The binder covered a mostly helical surface of a DUF2249 domain-containing protein from Xanthomonadaceae. One helical stretch offered a mixture of charged and hydrophobic side chains, while a second, with a nearby strand, added leucines, an aspartate and a phenylalanine. The binder was a 125-residue nanobody.

Target sequence: MRIRLDLRHLPPPEPMERILDALSTLAPGQWLDASTPMRPLPLWSLLGRDGFAWRLLEDAPGHARMAIWQRGDAAASVSVEASAPP

Starting nanobody: EVQLLESGGGLVQPGGSLRLSCAASGRTSGLASMGWFRQAPGKGREFVATIYRVLGVTYYGDSVKGRFTISRDNSKNTAYLQMNSLRAEDTAVYYCAAAEPSSGPVSRPSAYAYWGQGTQVTVSS

Co-folded model of the target and the binder:
């Protein structure tokens, strides 16, 4: 089950804050589909540490789009693969 | 239905340290972040620090960066504010605050639905 966030219009640090809010309520089988104006590199290092998986879906000037889900959540992982670009 | 209980305030000399605690009880599973604001006489509430439950990400007000450290014990639903290198300008009532997800920028008091009663911190020779 995809939770879609488009955060490209927000100034720093608000895109990060909104992602953290969404992750705080992420349920089994859900994944976050987030668009931000820039790659959130500090976030990725923290995600790996704390049991989240992620995948970059799009990466263009002004648009980083990523999937984030709980590591080991097979339902979420399958849903991400079904929705990811080839 | 969240209650916040602060402790650790007091009188300290300049250059000293204090550690504030804020214990949350009630429906705490819905909280995204916990933090502190402070209010000196004649001033509005100033953002001090906040910590997110998820990933432990921290944010600090510019006036306290490098001197204050916020931390969280998730098993106790308790946030801590370690205040080092205290100055007279840090004298204020410190309020613990807690926010639900998507309530606004963490530096804004309006993002926080739950507030403690405040604890006085006085930095004086």
């Amino acid at each position: 089950m995809r939770i879609r966030l488009d955060l490209r219009h927000l100034p720093p640090p608000e895109p990060m804050e909104r992602i953290l809010d969404a992750l705080s309520t992420l349920a089994p089988g859900q994944w976050l589909d987030a668009s931000t104006p820039m790659r959130p590199l500090p976030l990725w290092s923290l995600l790996g540490r704390d049991g989240f998986a992620w995948r970059l879906l799009e990466d263009a000037p002004g648009h980083a789009r990523m999937a984030i889900w709980q590591r080991g959540d097979a339902a979420a992982s399958v849903s991400v693969e079904a929705s990811a670009p080839p | 239905e969240v209650q916040l209980l602060e402790s650790g305030g007091g009188l300290v000399q300049p250059g000293g340290s204090l550690r504030l605690s804020c214990a949350a009880s009630g429906r705490t599973s819905g909280l995204a972040s916990m933090g502190w604001f402070r209010q000196a006489p004649g001033k509005g509430r100033e953002f001090v620090a906040t910590i997110y439950r998820v990933l432990g990400v921290t944010y600090y007000g510019d006036s306290v960066k490098g001197r204050f450290t916020i931390s969280r014990d998730n098993s106790k639903n308790t946030a801590y504010l370690q205040m080092n290198s205290l100055r007279a300008e840090d004298t204020a009532v410190y309020y613990c605050a807690a926010a639900e997800p998507s309530s606004g920028p963490v530096s804004r008091p309006s993002a926080y639905a739950y507030w403690g009663q405040g604890t006085q911190v006085t930095v004086s020779s």

Residues are numbered sequentially along each chain, without an antibody numbering scheme. Every structure and every verdict on binding here came from computation, and none was checked by experiment.

In the starting model, the nanobody's CDR2 (Tyr52 to Tyr59) lay across the target's Leu20, Leu23, Leu46, Leu47 and Phe52 and reached its Pro13, Glu17 and Ser24. CDR3 (Pro101 to Val106) made backbone hydrogen bonds to the target's Glu17, Arg18 and Asp21. Each mutant was made from the running best and compared with it. Mutations always refer to the nanobody, and the contact partners named belong to the target.

The first mutant carried L55A in CDR2. Leu55 had packed against Leu20, Leu46, Leu47, Asp50 and the target's Phe52, and its backbone had hydrogen-bonded to Arg49. Predicted affinity fell sharply. No reliable binding mode emerged, suggesting that in this particular background the rest of the interface could not make up for the lost hydrophobic contact.

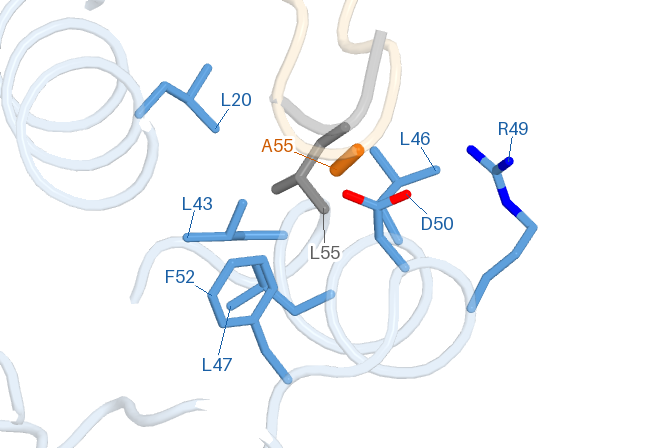
L55A beside the target's Leu20, Leu46, Leu47 and Phe52, with the old side chain gray, the new one orange and target residues blue. The close-ups each come from a single predicted structure, whose polar contacts are dashed; the discussion ignores those that don't recur across predictions.

Y52R, R53K and P105S came together. Tyr52 had rested on Glu17 and Leu20 and hydrogen-bonded to the Glu17 backbone, Arg53 had bonded to the Ser24 backbone, and Pro105 had only grazed Glu14, Glu17 and Arg18. The mutant scored far below the starting design. It could not be placed with confidence. A charge next to Leu20 was a plausible liability, but the three mutations could not be separated.

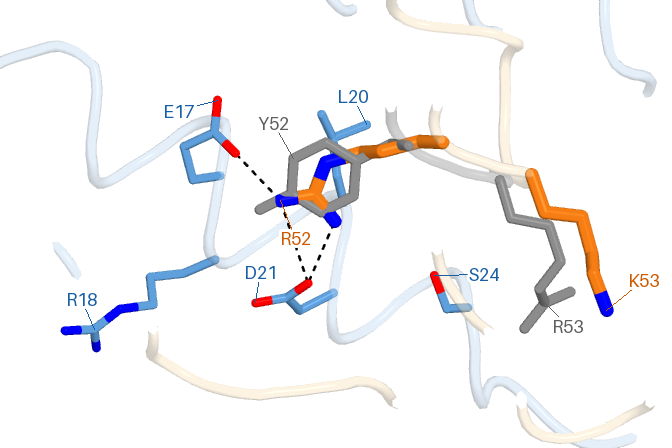
Y52R and R53K near the target's Glu17, Leu20, Asp21 and Ser24.

S103K changed a CDR3 serine that had no lasting contact with the target. Predicted binding was stronger, and this mutant became the running best. Lys103 made no persistent contact either, and the nanobody's Pro101 lost its packing on Thr25, so the contacts did not explain the gain.

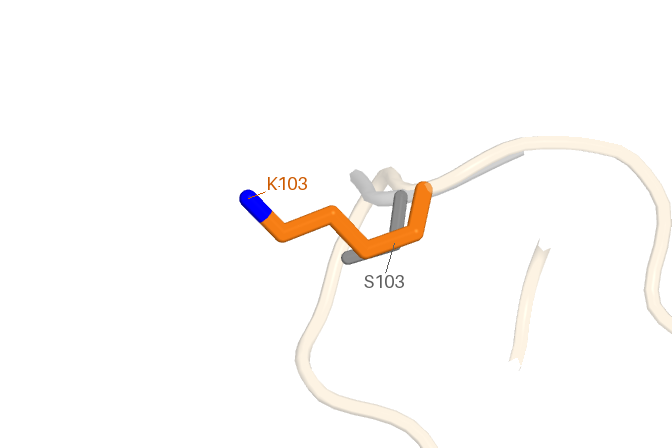
S103K, with no target residue close enough to be drawn.

The next mutant combined Y52R, L55F and S102P. Tyr52 had lain against Glu17 and Leu20, Leu55 had occupied the leucine-rich patch, and the Ser102 backbone had hydrogen-bonded to Asp21. Predicted affinity fell steeply. The complex was too uncertain to yield contacts. Proline has no backbone NH to donate and may have broken the bond to Asp21, although either CDR2 mutation could also have contributed.

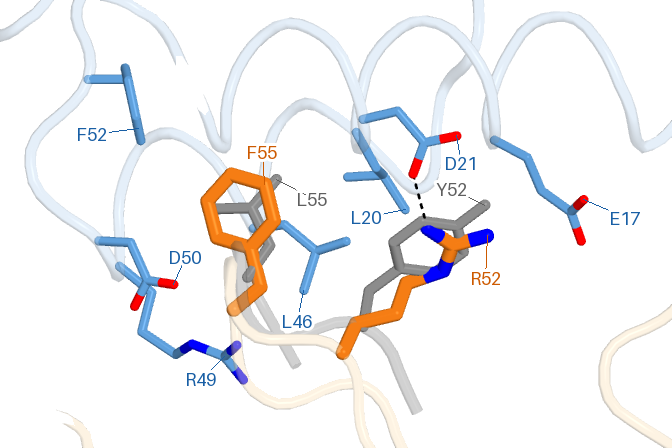
L55F and Y52R among the target's Glu17, Leu20, Leu46, Asp50 and Phe52.

L55P replaced the leucine that touched Leu20, Leu46, Leu47, Asp50 and the target's Phe52 and bonded through its backbone to Arg49. This mutant scored far below the running best. No dependable pose was found. Proline both shortens the side chain and restricts the backbone, which may have distorted the tip of CDR2.

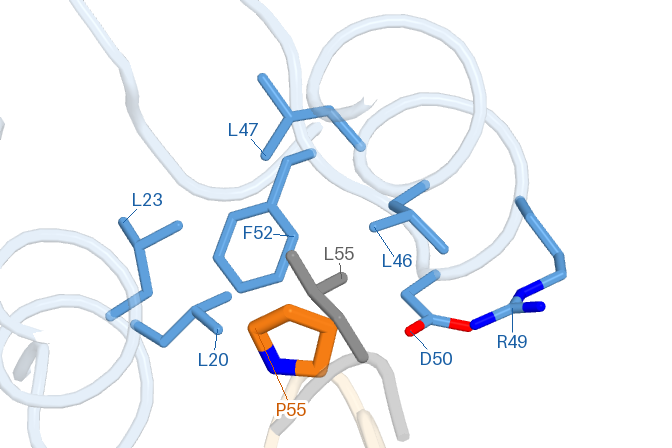
L55P facing the target's Leu20, Leu46, Leu47, Arg49 and Phe52.

Y52F, Y59S and G104R were then made together. Tyr52 had packed on Glu17 and Leu20, Tyr59 on Pro13 and Glu17, and the Gly104 backbone had hydrogen-bonded to Arg18. Predicted binding was much weaker. The docking was uncertain. Serine may have been too small to cover the tyrosine's ground, or the new arginine may have been repelled by Arg18, but neither was tested alone.

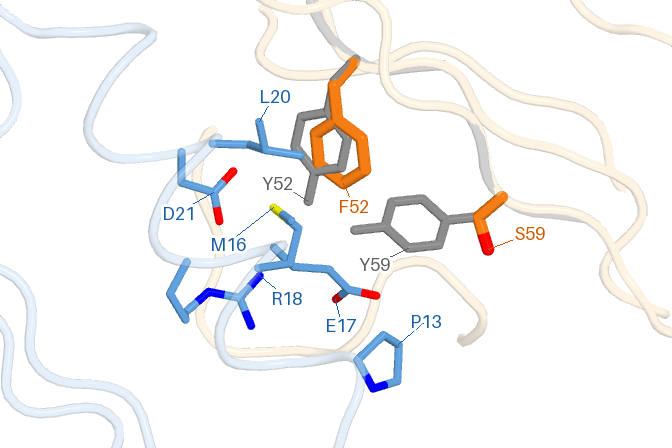
Y52F and Y59S, laid onto the earlier design's pose, near the target's Pro13, Glu17 and Leu20.

Another mutant joined Y52R and L55F with V106P. Tyr52 had contacted Glu17 and Leu20, and Leu55 the leucine-rich patch, while Val106 had both packed on Glu17 and bonded to it through the backbone. Predicted affinity fell a long way. Arg52 formed salt bridges with Glu17 and Asp21, Phe55 stayed on the patch, and Pro106 touched Pro13 and Glu17 but lost the hydrogen bond. Elsewhere, the nanobody's Tyr59 and Ser102 gained hydrogen bonds, but Arg53 let go of Ser24, Val54 of Leu23, and Val57 traded Leu20 for Leu46. The new polar contacts apparently did not repay the disturbed fit.

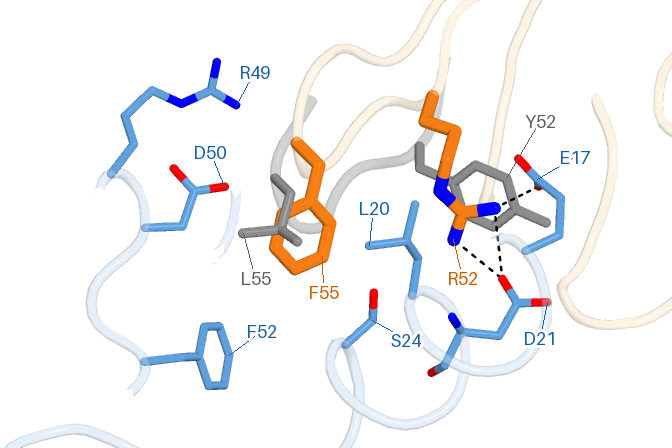
L55F and Y52R with the target's Glu17, Leu20, Asp21, Asp50 and Phe52.

V54T altered a CDR2 valine that sat against Leu23, Ser24 and the target's Phe52. The mutant scored below the running best. Thr54 still touched Leu23 and Ser24 and added a hydrogen bond to the Ser24 backbone, but it no longer reached the phenylalanine. Since threonine is nearly the shape of valine, the result suggested that a methyl suited this spot better than a hydroxyl.

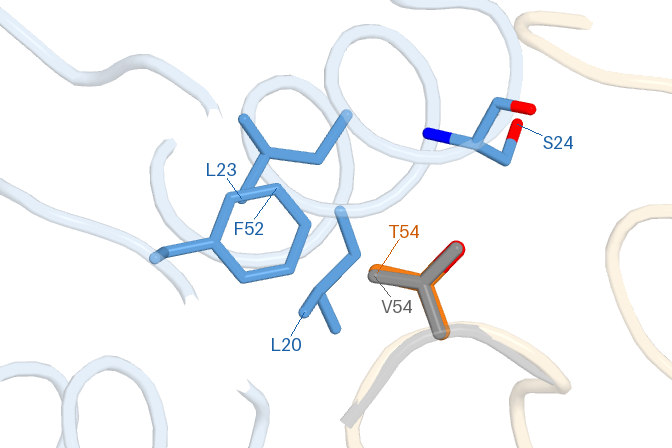
V54T next to the target's Leu20, Leu23, Ser24 and Phe52.

V57F, V106I and S107T each enlarged a side chain. Val57 had touched Leu20, Val106 had packed on and hydrogen-bonded to Glu17, and Ser107 had no stable partner. Predicted binding was far weaker. The model settled on no trustworthy arrangement. Crowding near Leu20 or Glu17 was a possible cause, though no single mutation could be blamed.

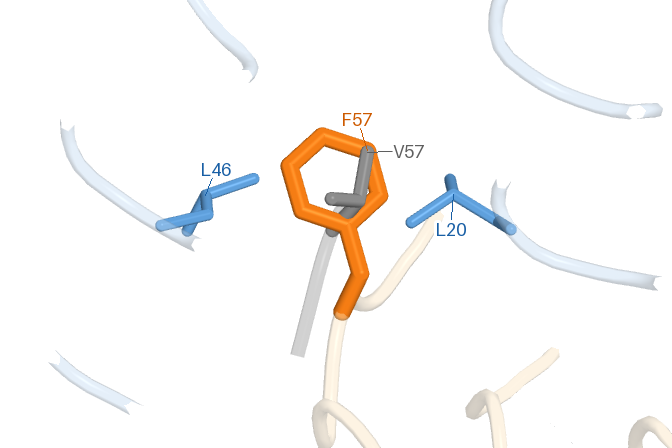
V57F near the target's Leu20 and Leu46.

V54Y put an aromatic ring where valine had met Leu23, Ser24 and the target's Phe52. Predicted affinity fell. The nanobody adopted a different pose, with Tyr54 packing on Glu17, Leu20 and Asp21 and hydrogen-bonding to both acidic residues. The ring was probably too large for the valine's niche.

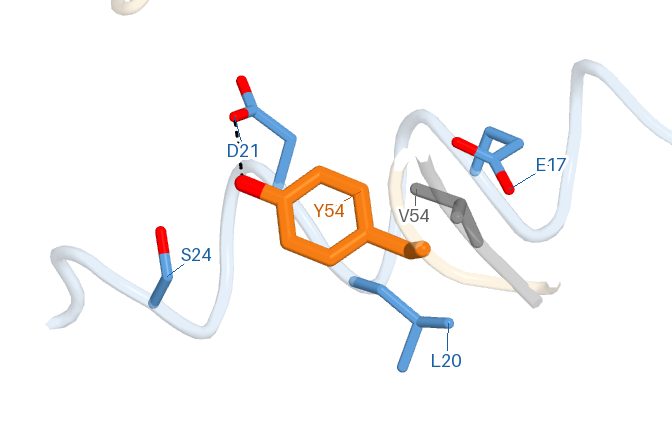
V54Y, with the old binder laid onto the new pose, beside the target's Glu17, Leu20, Asp21 and Ser24.

Y52F, Y59L and G104E followed. The two tyrosines had shared Glu17, with Tyr52 also on Leu20 and Tyr59 on Pro13, and the Gly104 backbone had bonded to Arg18. This mutant scored above the running best and replaced it. The nanobody's Phe52 and Leu59 kept the tyrosines' packing partners, while Glu104 lost the Arg18 bond and only brushed Glu17. Its Val57 gained contact with Met16, and Lys103 with Arg18. Hydrocarbon side chains without hydroxyls may have seated more closely on the helix, but the credit belonged to the three mutations jointly. Y52F had also appeared with Y59S and G104R, so the choices at 59 and 104 evidently mattered.

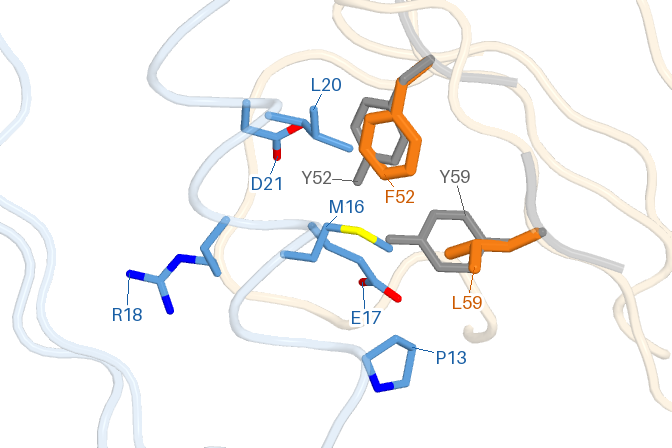
Y52F and Y59L against the target's Pro13, Met16, Glu17 and Leu20.

V57N changed the valine that now packed on both Met16 and Leu20. Predicted binding was much weaker. No convincing complex formed in the model. A polar amide was probably a poor partner for two hydrophobic side chains, which could offer little in return for the water it would shed.

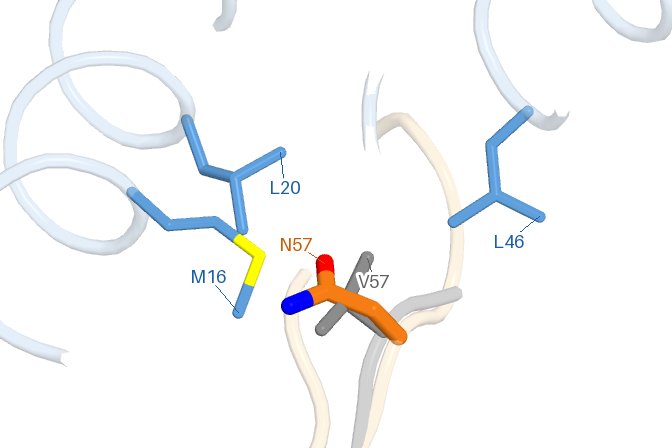
V57N, laid onto the earlier design's pose, near the target's Met16, Leu20 and Leu46.

R53K was next paired with L55A. Arg53 had hydrogen-bonded to the Ser24 backbone, and Leu55 had still spanned Leu20, Leu46, Leu47, Asp50 and the target's Phe52, with a backbone bond to Arg49. Predicted affinity rose, and both mutations were carried forward. Lys53 only skimmed Ser24 and Asp50. Ala55 packed on Leu46 and Asp50 and made its backbone hydrogen bond to Asp50, while the nanobody's Pro101 regained Thr25. L55A alone had been very costly in the starting design, so its effect depended on context. Lys53 or the mutations already adopted may have let the loop settle differently around a small residue.

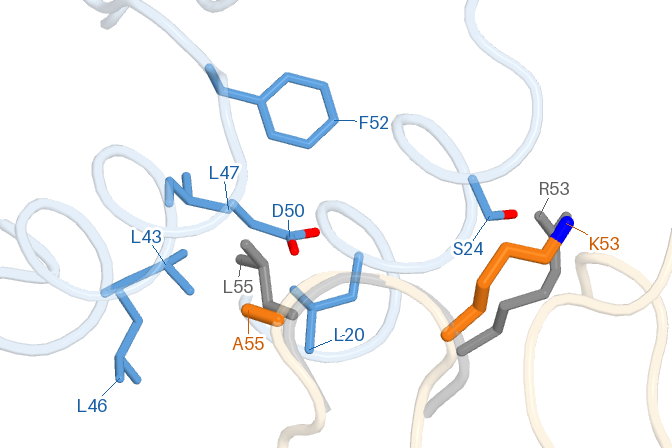
L55A and R53K near the target's Ser24, Leu46, Asp50 and Phe52.

A55L, S102A and K103S made up the next mutant. Ala55 had touched Leu46 and Asp50 and bonded to the latter, the Ser102 backbone had bonded to Asp21, and Lys103 had packed on Arg18. It scored far below the running best. Leu55 recovered its broad hydrophobic contact but lacked the Asp50 hydrogen bond, Ala102 kept the bond to Asp21, and Ser103 made a backbone bond to Arg18. The nanobody's Val57 lost Met16 and Pro101 lost Thr25. Undoing two earlier mutations may have unsettled both loops, and the wider reach of leucine did not compensate.

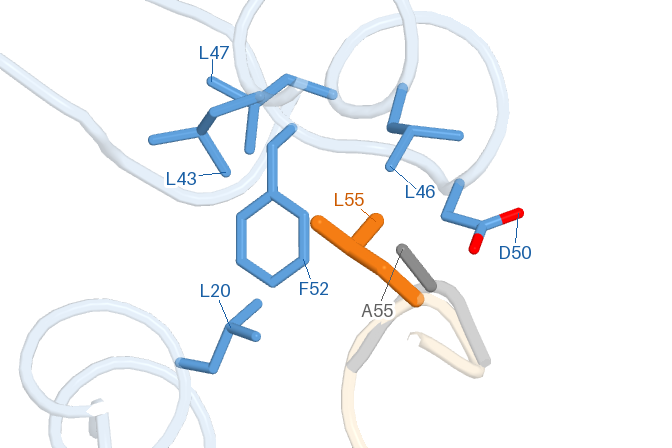
A55L facing the target's Leu20, Leu46, Leu47, Asp50 and Phe52.

A32T, V54L and K103W touched all three CDRs. Ala32 in CDR1 had rested on Asp21, Val54 on Leu20, Leu23, Ser24 and the target's Phe52, and Lys103 on Arg18. Predicted affinity fell heavily. The pose was unreliable. All three replacements were bulkier, so crowding was a reasonable guess, consistent with the tyrosine tried at 54.

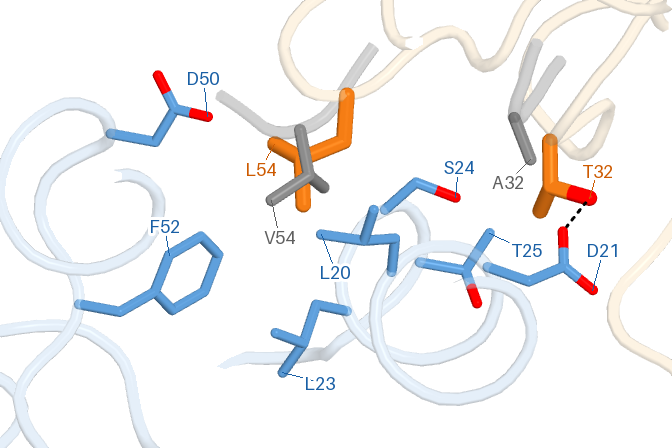
V54L and A32T around the target's Leu20, Asp21, Leu23, Ser24 and Phe52.

F52R replaced the nanobody phenylalanine that lay on Glu17 and Leu20. Predicted binding was far weaker. The nanobody had no well-defined position on the target. Despite the acidic residues nearby, the site seemed to prefer a neutral ring over Leu20, in keeping with every earlier mutant that carried Arg52.

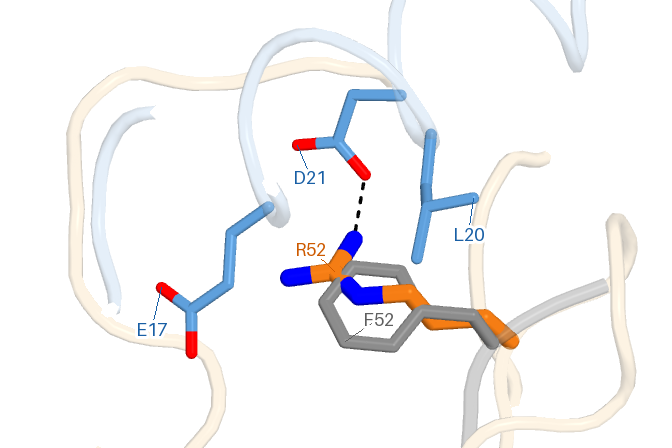
F52R beside the target's Glu17, Leu20 and Asp21.

V57H, L59Y and K103R were tried together. Val57 had packed on Met16 and Leu20, Leu59 on Met16 and Glu17, and Lys103 on Arg18. The combination scored far below the running best. Its binding mode remained unresolved. A polar ring at 57 may have suited the hydrophobic surface poorly, as asparagine seemed to, but its share was not isolated.

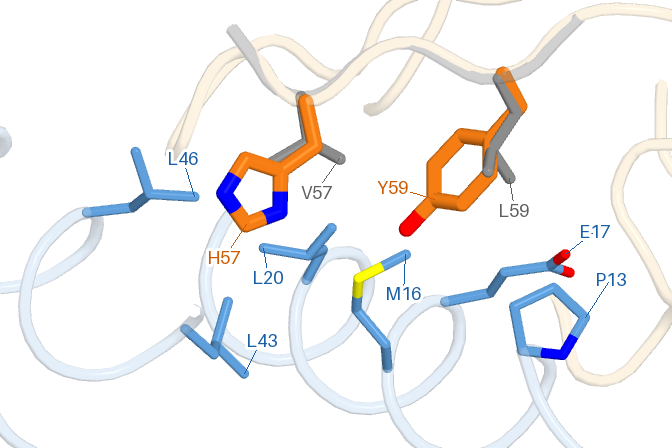
L59Y and V57H, laid onto the earlier design's pose, near the target's Met16, Glu17 and Leu20.

F52E placed an acid where the nanobody's phenylalanine had covered Glu17 and Leu20. Predicted affinity fell sharply. No credible pose resulted. Glutamate probably gave up the ring's packing while adding repulsion from Glu17 and Asp21. Both signs of charge had now fared badly here.

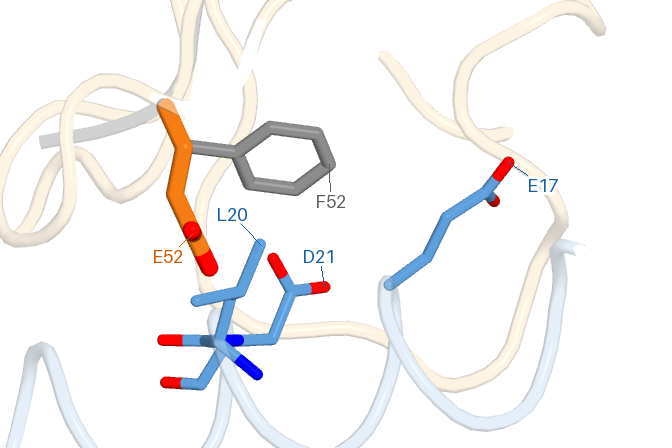
F52E, laid onto the earlier design's pose, with the target's Glu17, Leu20 and Asp21.

V57M and L59H changed the two residues that shared Met16, with Val57 also touching Leu20 and Leu59 also touching Glu17. Predicted binding was much weaker. Met57 kept both partners and added Leu46, while His59 packed on Pro13 and Glu17 and hydrogen-bonded to Glu17 but left Met16. The added contacts brought no net benefit, perhaps because the compact aliphatic pair had fitted Met16 better.

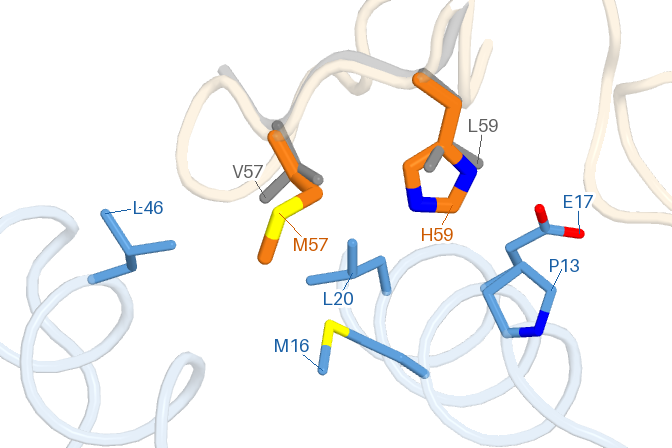
V57M and L59H near the target's Pro13, Met16, Glu17, Leu20 and Leu46.

The best design overall was the running best reached with R53K and L55A, which carried Y52F, R53K, L55A, Y59L, S103K and G104E. It scored far above the starting nanobody, and its interface was predicted with confidence.

Final nanobody: EVQLLESGGGLVQPGGSLRLSCAASGRTSGLASMGWFRQAPGKGREFVATIFKVAGVTLYGDSVKGRFTISRDNSKNTAYLQMNSLRAEDTAVYYCAAAEPSKEPVSRPSAYAYWGQGTQVTVSS

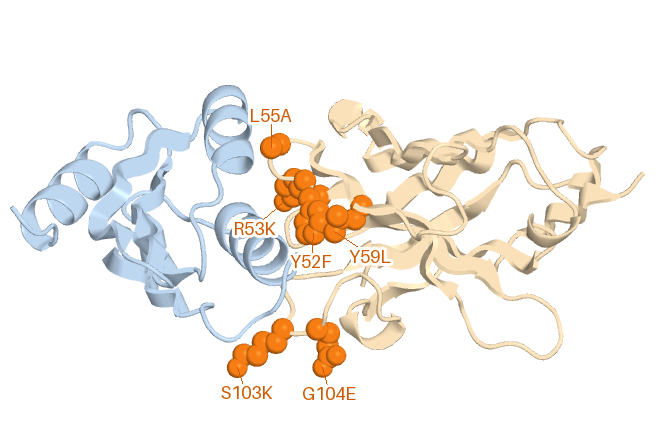
The final complex, with the target pale blue, the binder pale orange and side chains that differ from the start shown as orange spheres.

The predictions favored a close, largely hydrophobic fit of CDR2 around the target's Leu20. In the nanobody, that meant a neutral aromatic ring at 52 over Glu17 and Leu20, valine at 54 against Leu20, Leu23, Ser24 and the target's Phe52, and valine at 57 with leucine at 59 over Met16. Alanine at 55, meeting Leu46 and Asp50, was favored only alongside Lys53 and the earlier gains.

Along the charged side of the helix, the favored design used backbone hydrogen bonds from the nanobody's Ser102 to Asp21 and from Val106 to Glu17. Its Ala32 and Pro101 packed on Asp21, Pro101 also on Thr25, Pro105 on Glu14, and Lys103 on Arg18.

The predictions disfavored either charge at 52, a polar or much larger residue at 54, asparagine at 57 and proline at 55. Bulkier residues at 57 and prolines at 102 or 106 also appeared only in poor mutants, though always with other mutations. Extra salt bridges and side-chain hydrogen bonds did not by themselves raise predicted affinity, and the models favored keeping the snug nonpolar packing intact.